# Side-chain changes in a minibinder against a Nocardioides Htaa domain-containing protein

Target, the Htaa domain-containing protein: MTSTTETDRAGAPAHGLRWGIKASFIDYVRRMPGGQGTIADGAVPVGTAEVLFTLDPTPPVGTSPGTTRAWAFAGDVRFAGHGGMMFVRLALPRLEVAPGGSARLTIEDPHQRPDAPRIPLVDLTLVQHPSPEAAADGVELWASDDVRLTAEGVALFNDVYAAGEPFEPLTVVVPIGSGTV

Starting minibinder: VSLDAILDFLKFFAQIVKNFAKKHSKKATKKLYKQLSEDFEEFLENDPNDFDGDPNGLTFRRKRRR

All structures and binding changes here were computed, not measured.

## The binder's strand and helices

When L58F+F60Y was introduced into the starting design, predicted binding was essentially unchanged. On the binder's strand, Phe58 only grazed the target, as leucine had. Tyr60 kept the packing against target Val29, Arg30 and Gln36 and the backbone hydrogen bond to Gly37. The starting design remained the parent sequence.

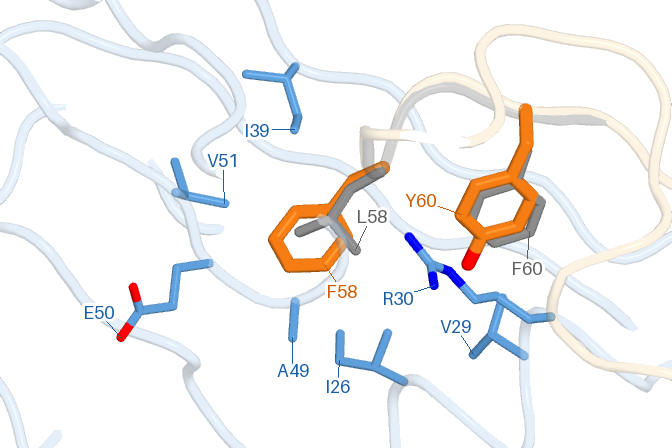
L58F+F60Y near target Val29, Arg30 and Ile39, with old side chains gray, new ones orange and target residues blue. Dashes in these pictures mark polar contacts in a single prediction; some don't hold up in repeat predictions, and the text doesn't count them.

D4E+L32M+F43E appeared to leave predicted affinity far lower, and the binder could not be placed reliably. In the parent sequence, Asp4 had brushed target Ser24, Leu32 had met target Met85, and Phe43 had rested on target Tyr28 and Arg31. Replacing that ring with a charge was a plausible cause, though it was not tested alone.

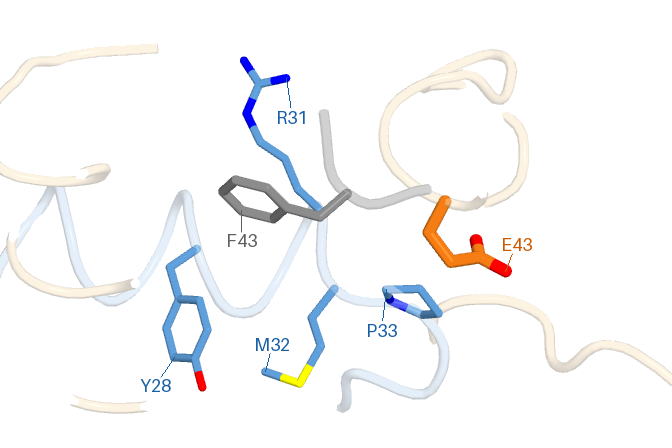
F43E, laid onto the earlier pose, beside target Tyr28, Arg31 and Met32.

In the modelled complex, I16Y+R64E bound far less favorably than the parent sequence, with no dependable placement. Binder Ile16 had fitted against target His82 and Met85, and binder Arg64 against target Pro33. Tyrosine may have been too bulky for the first site, but the charge reversal could also have mattered.

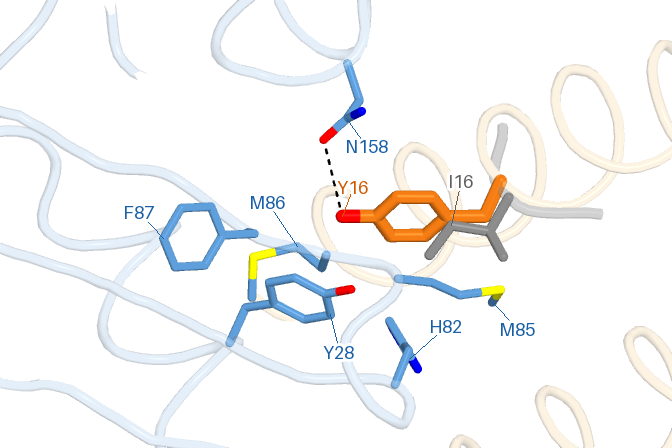
I16Y near target His82, Met85 and Met86.

The prediction for F9Y+L36F+P55G placed it above the parent sequence, which it replaced. On the first helix, Tyr9 still lay against target Tyr28 and His82. On the second, the larger Phe36 reached target Met85 as well as His82. Binder loop position 55 made no lasting contact either way. Fuller packing or a more flexible loop may have helped.

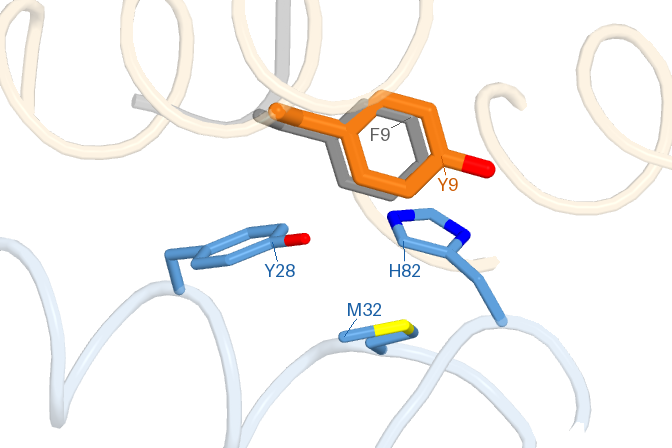
F9Y beside target Tyr28, Met32 and His82.

The F12Q+P48E+R61F design was predicted to bind far worse, and its position became uncertain. Binder Phe12 had occupied a largely hydrophobic patch including target Phe25, Tyr28, Met86, Phe157 and Val160, which polar glutamine probably suited poorly. The other changes, at binder residues that had met target Arg31 and Gln36, could have shared the blame.

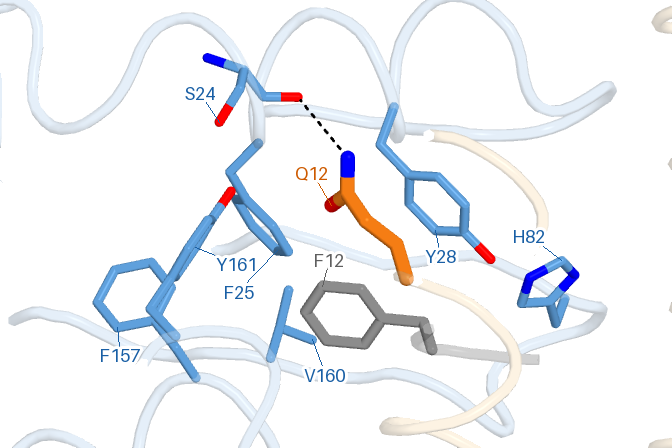
F12Q among target Phe25, Tyr28, Phe157 and Val160.

## Polar contacts and neighboring packing

With D8M+N46D, the computed verdict for binding was impairment. Binder Asp8 had hydrogen-bonded to target Ser24, Tyr161 and the Phe25 backbone, whereas methionine offered only packing. In the binder's loop, Asp46 exchanged asparagine's hydrogen bonds with target Arg31 for a salt bridge, which apparently did not make up for the losses.

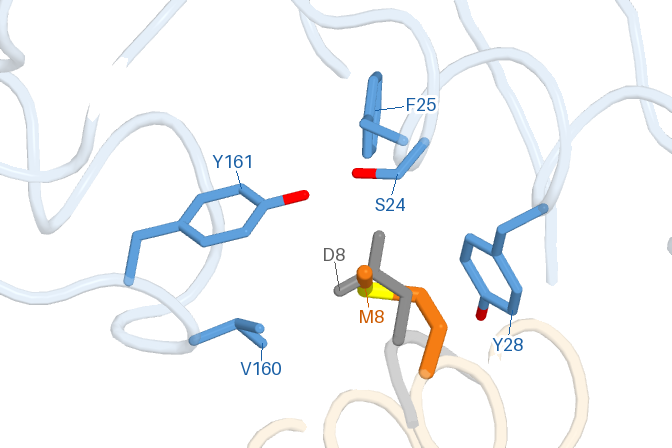
D8M near target Ser24, Phe25 and Tyr161.

Introducing D4Q+F60W left predicted binding about the same, and the parent sequence stayed. Binder Gln4 touched target Ser24 as aspartate had. Binder Trp60 lost target Val29 but kept Arg30, Phe79 and the backbone bond to Gly37. The strand gained a backbone bond to target Ile39 while hydrogen bonds elsewhere disappeared, perhaps an even trade.

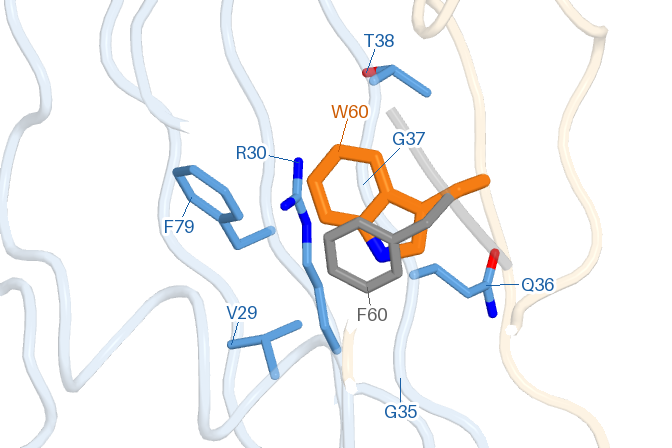
F60W near target Val29, Arg30, Gly37 and Phe79.

It seemed that L32F+L44M+R64H left modelled affinity lower. Binder Phe32 and His64 retained the contacts with target Met85 and Pro33, respectively, and Met44 stayed at the fringe of target Arg31. However, binder Phe36 came away from target His82 and Met85, possibly crowded by the new ring one helical turn away.

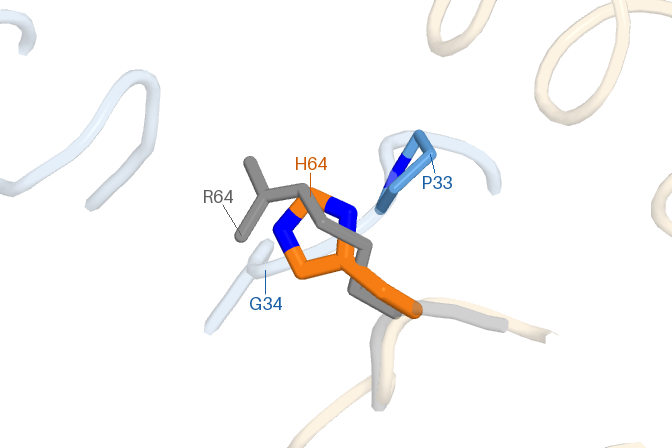
R64H beside target Pro33 and Gly34.

In simulations, A5H+E42M+F60M bound far less favorably than the parent sequence. Binder His5 gained hydrogen bonds to target Asp27 and Arg31, but nearby binder Asp8 lost its bond to the target's Phe25 backbone, and both positions lost target Tyr28. Binder Met60 missed target Val29 and Phe79, which the ring had reached, while Met42 still met target Pro33. The new bonds apparently could not offset the poorer fit.

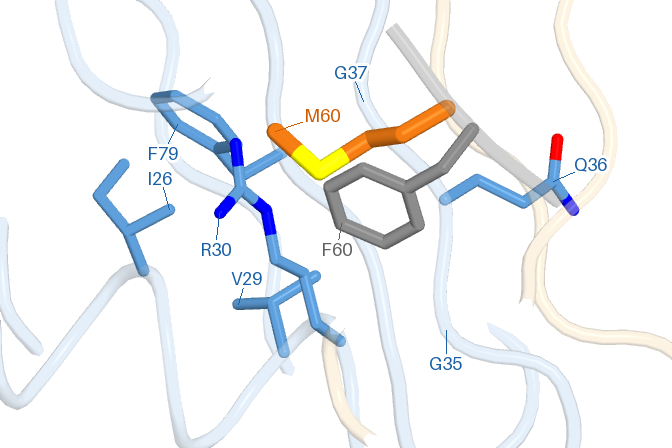
F60M near target Val29, Gly37 and Phe79.

D8E+R62E ranked below the parent sequence in predicted binding. The longer Glu8 kept hydrogen bonds to target Ser24 and Tyr161 but not to the Phe25 backbone. Binder Arg62 had bonded to the target backbone at Arg30, Gly34 and Gly35, whereas Glu62 made no persistent contact. Unlike arginine, a carboxylate cannot donate hydrogen bonds to carbonyls, which may have freed the strand's end.

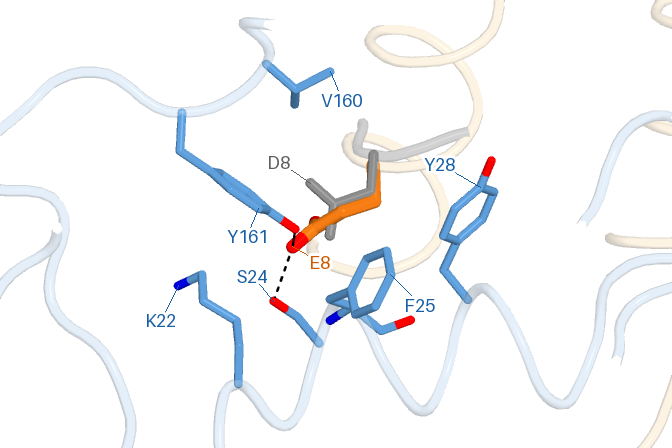
D8E near target Ser24, Phe25 and Tyr161.

## The connecting loop and the target's His82 patch

For L32F+P48G, the prediction was much worse binding. The binder shifted, and both Phe32 and Phe36 were out of contact with target Met85. Binder Pro48 had rested on target Arg31 and bonded through its backbone to Arg30, while glycine only skimmed Arg31. Losing proline's rigidity may have added to a poor fit at position 32.

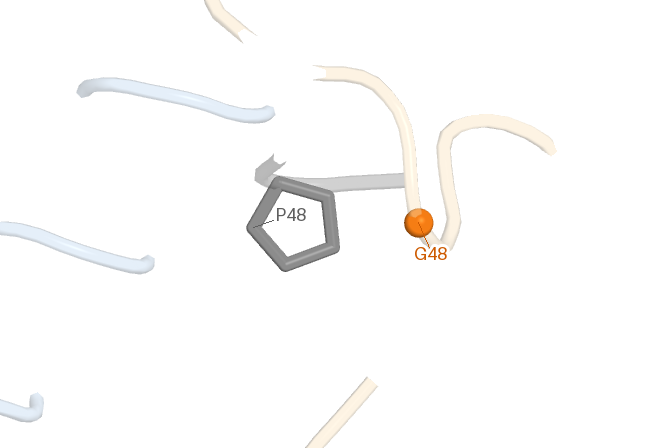
P48G, with the old binder laid onto the new pose.

With F13M+R61K, the computed verdict was improvement, and this design became the parent sequence. On the first helix, Met13 just reached target His82, where phenylalanine had made no stable contact. On the strand, Lys61 met target Gln36 as arginine had. These small differences did not explain the gain.

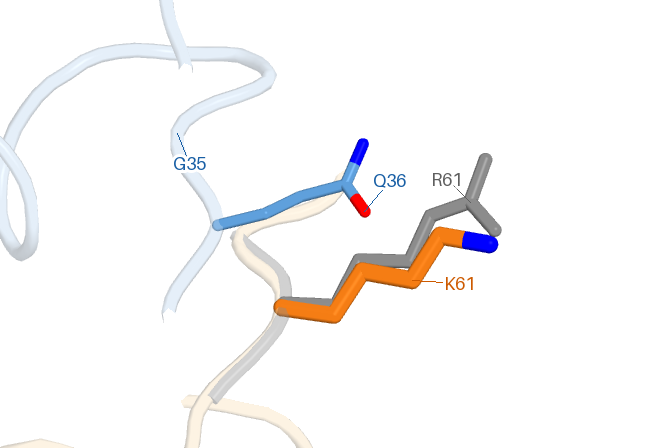
R61K beside target Gly35 and Gln36.

When F36L+N49Q was introduced, predicted binding improved, and both changes were carried forward. The restored binder Leu36 kept target His82 and gave up Met85, so the earlier phenylalanine was not essential. Binder Asn49 had hydrogen-bonded to target Arg30; Gln49 did so through its main chain, including a backbone-to-backbone bond. The loop may therefore have sat more closely.

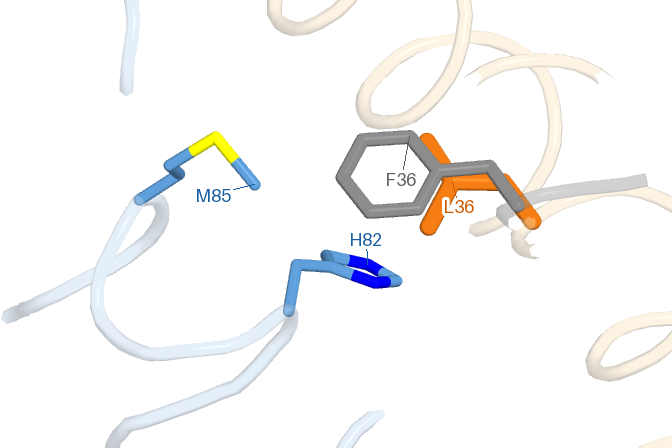
F36L beside target His82 and Met85.

## Around the target's Ser24–Arg31 helix

L36F+N46V+F60Y appeared to leave expected affinity lower. Binder Val46 touched target Arg31 without asparagine's hydrogen bonds, and Phe36 reached only target His82, like leucine. Binder Tyr60 kept its backbone bond to target Gly37 but lost its packing. Since L36F and F60Y had been tolerated in other designs, suspicion fell on N46V or the combination.

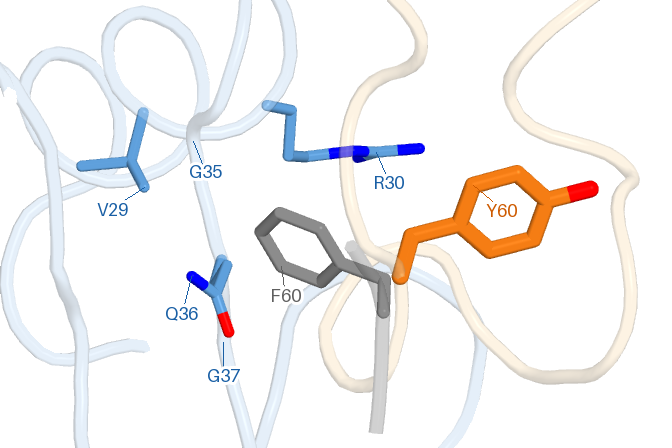
F60Y near target Val29, Arg30 and Gly37.

In the modelled complex, A5M+F43I bound far less favorably than the parent sequence. Binder Met5 kept alanine's contacts with target Asp27 and Tyr28. Binder Ile43 still met target Arg31 and Met32 but fell short of Tyr28, and binder Phe12 lost target Phe157. The missing ring, the added bulk at position 5, or both may have unsettled the helices.

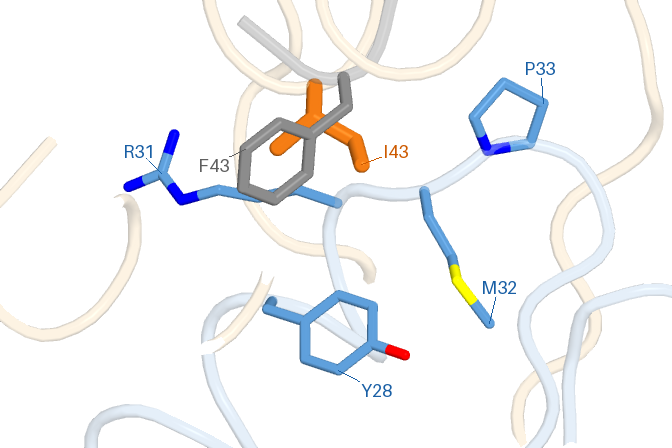
F43I beside target Tyr28, Arg31 and Met32.

The prediction for D8N+L58H placed it level with the parent sequence, which was retained. Binder Asn8 still hydrogen-bonded to target Ser24 and Tyr161, suggesting that short, polar geometry mattered more than charge. Binder His58 preserved leucine's backbone bond to target Ile39 and its contact with Pro45, and added Val44.

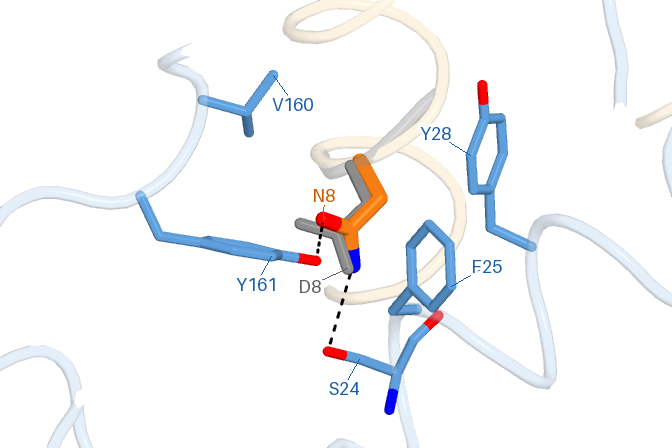
D8N near target Ser24, Phe25 and Tyr161.

## The whole interface

The best design carried F9Y+F13M+N49Q+P55G+R61K and was predicted to bind far better than the start, with a confidently modelled interface.

Its sequence: VSLDAILDYLKFMAQIVKNFAKKHSKKATKKLYKQLSEDFEEFLENDPQDFDGDGNGLTFKRKRRR

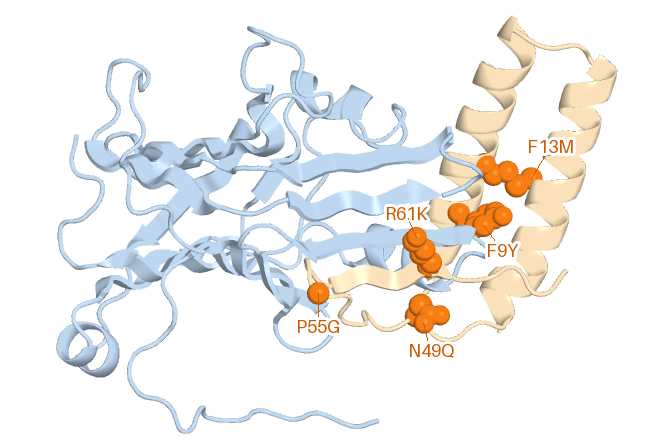
The final complex, with the target pale blue, the binder pale orange and side chains that differ from the start as orange spheres.

The predictions favored aromatic residues at binder positions 9, 12 and 43 around target Tyr28, with aliphatic Ile16, Leu32 and Leu36 along target His82 and Met85. They also favored a small residue at binder position 5 and a short hydrogen-bonding one, aspartate or asparagine, at 8. In the binder's loop, Asn46, Pro48 and Gln49 held target Arg30 and Arg31. The strand paired through its backbone and fared best with an aromatic ring at 60 and arginine at 62, while position 58 was permissive.

Because changes always came in groups, what to avoid remained an inference. The predictions went against designs that removed the rings at binder positions 12, 43 or 60, enlarged 5, 16 or 32, lengthened 8, replaced Asn46 or Pro48, or made position 62 acidic.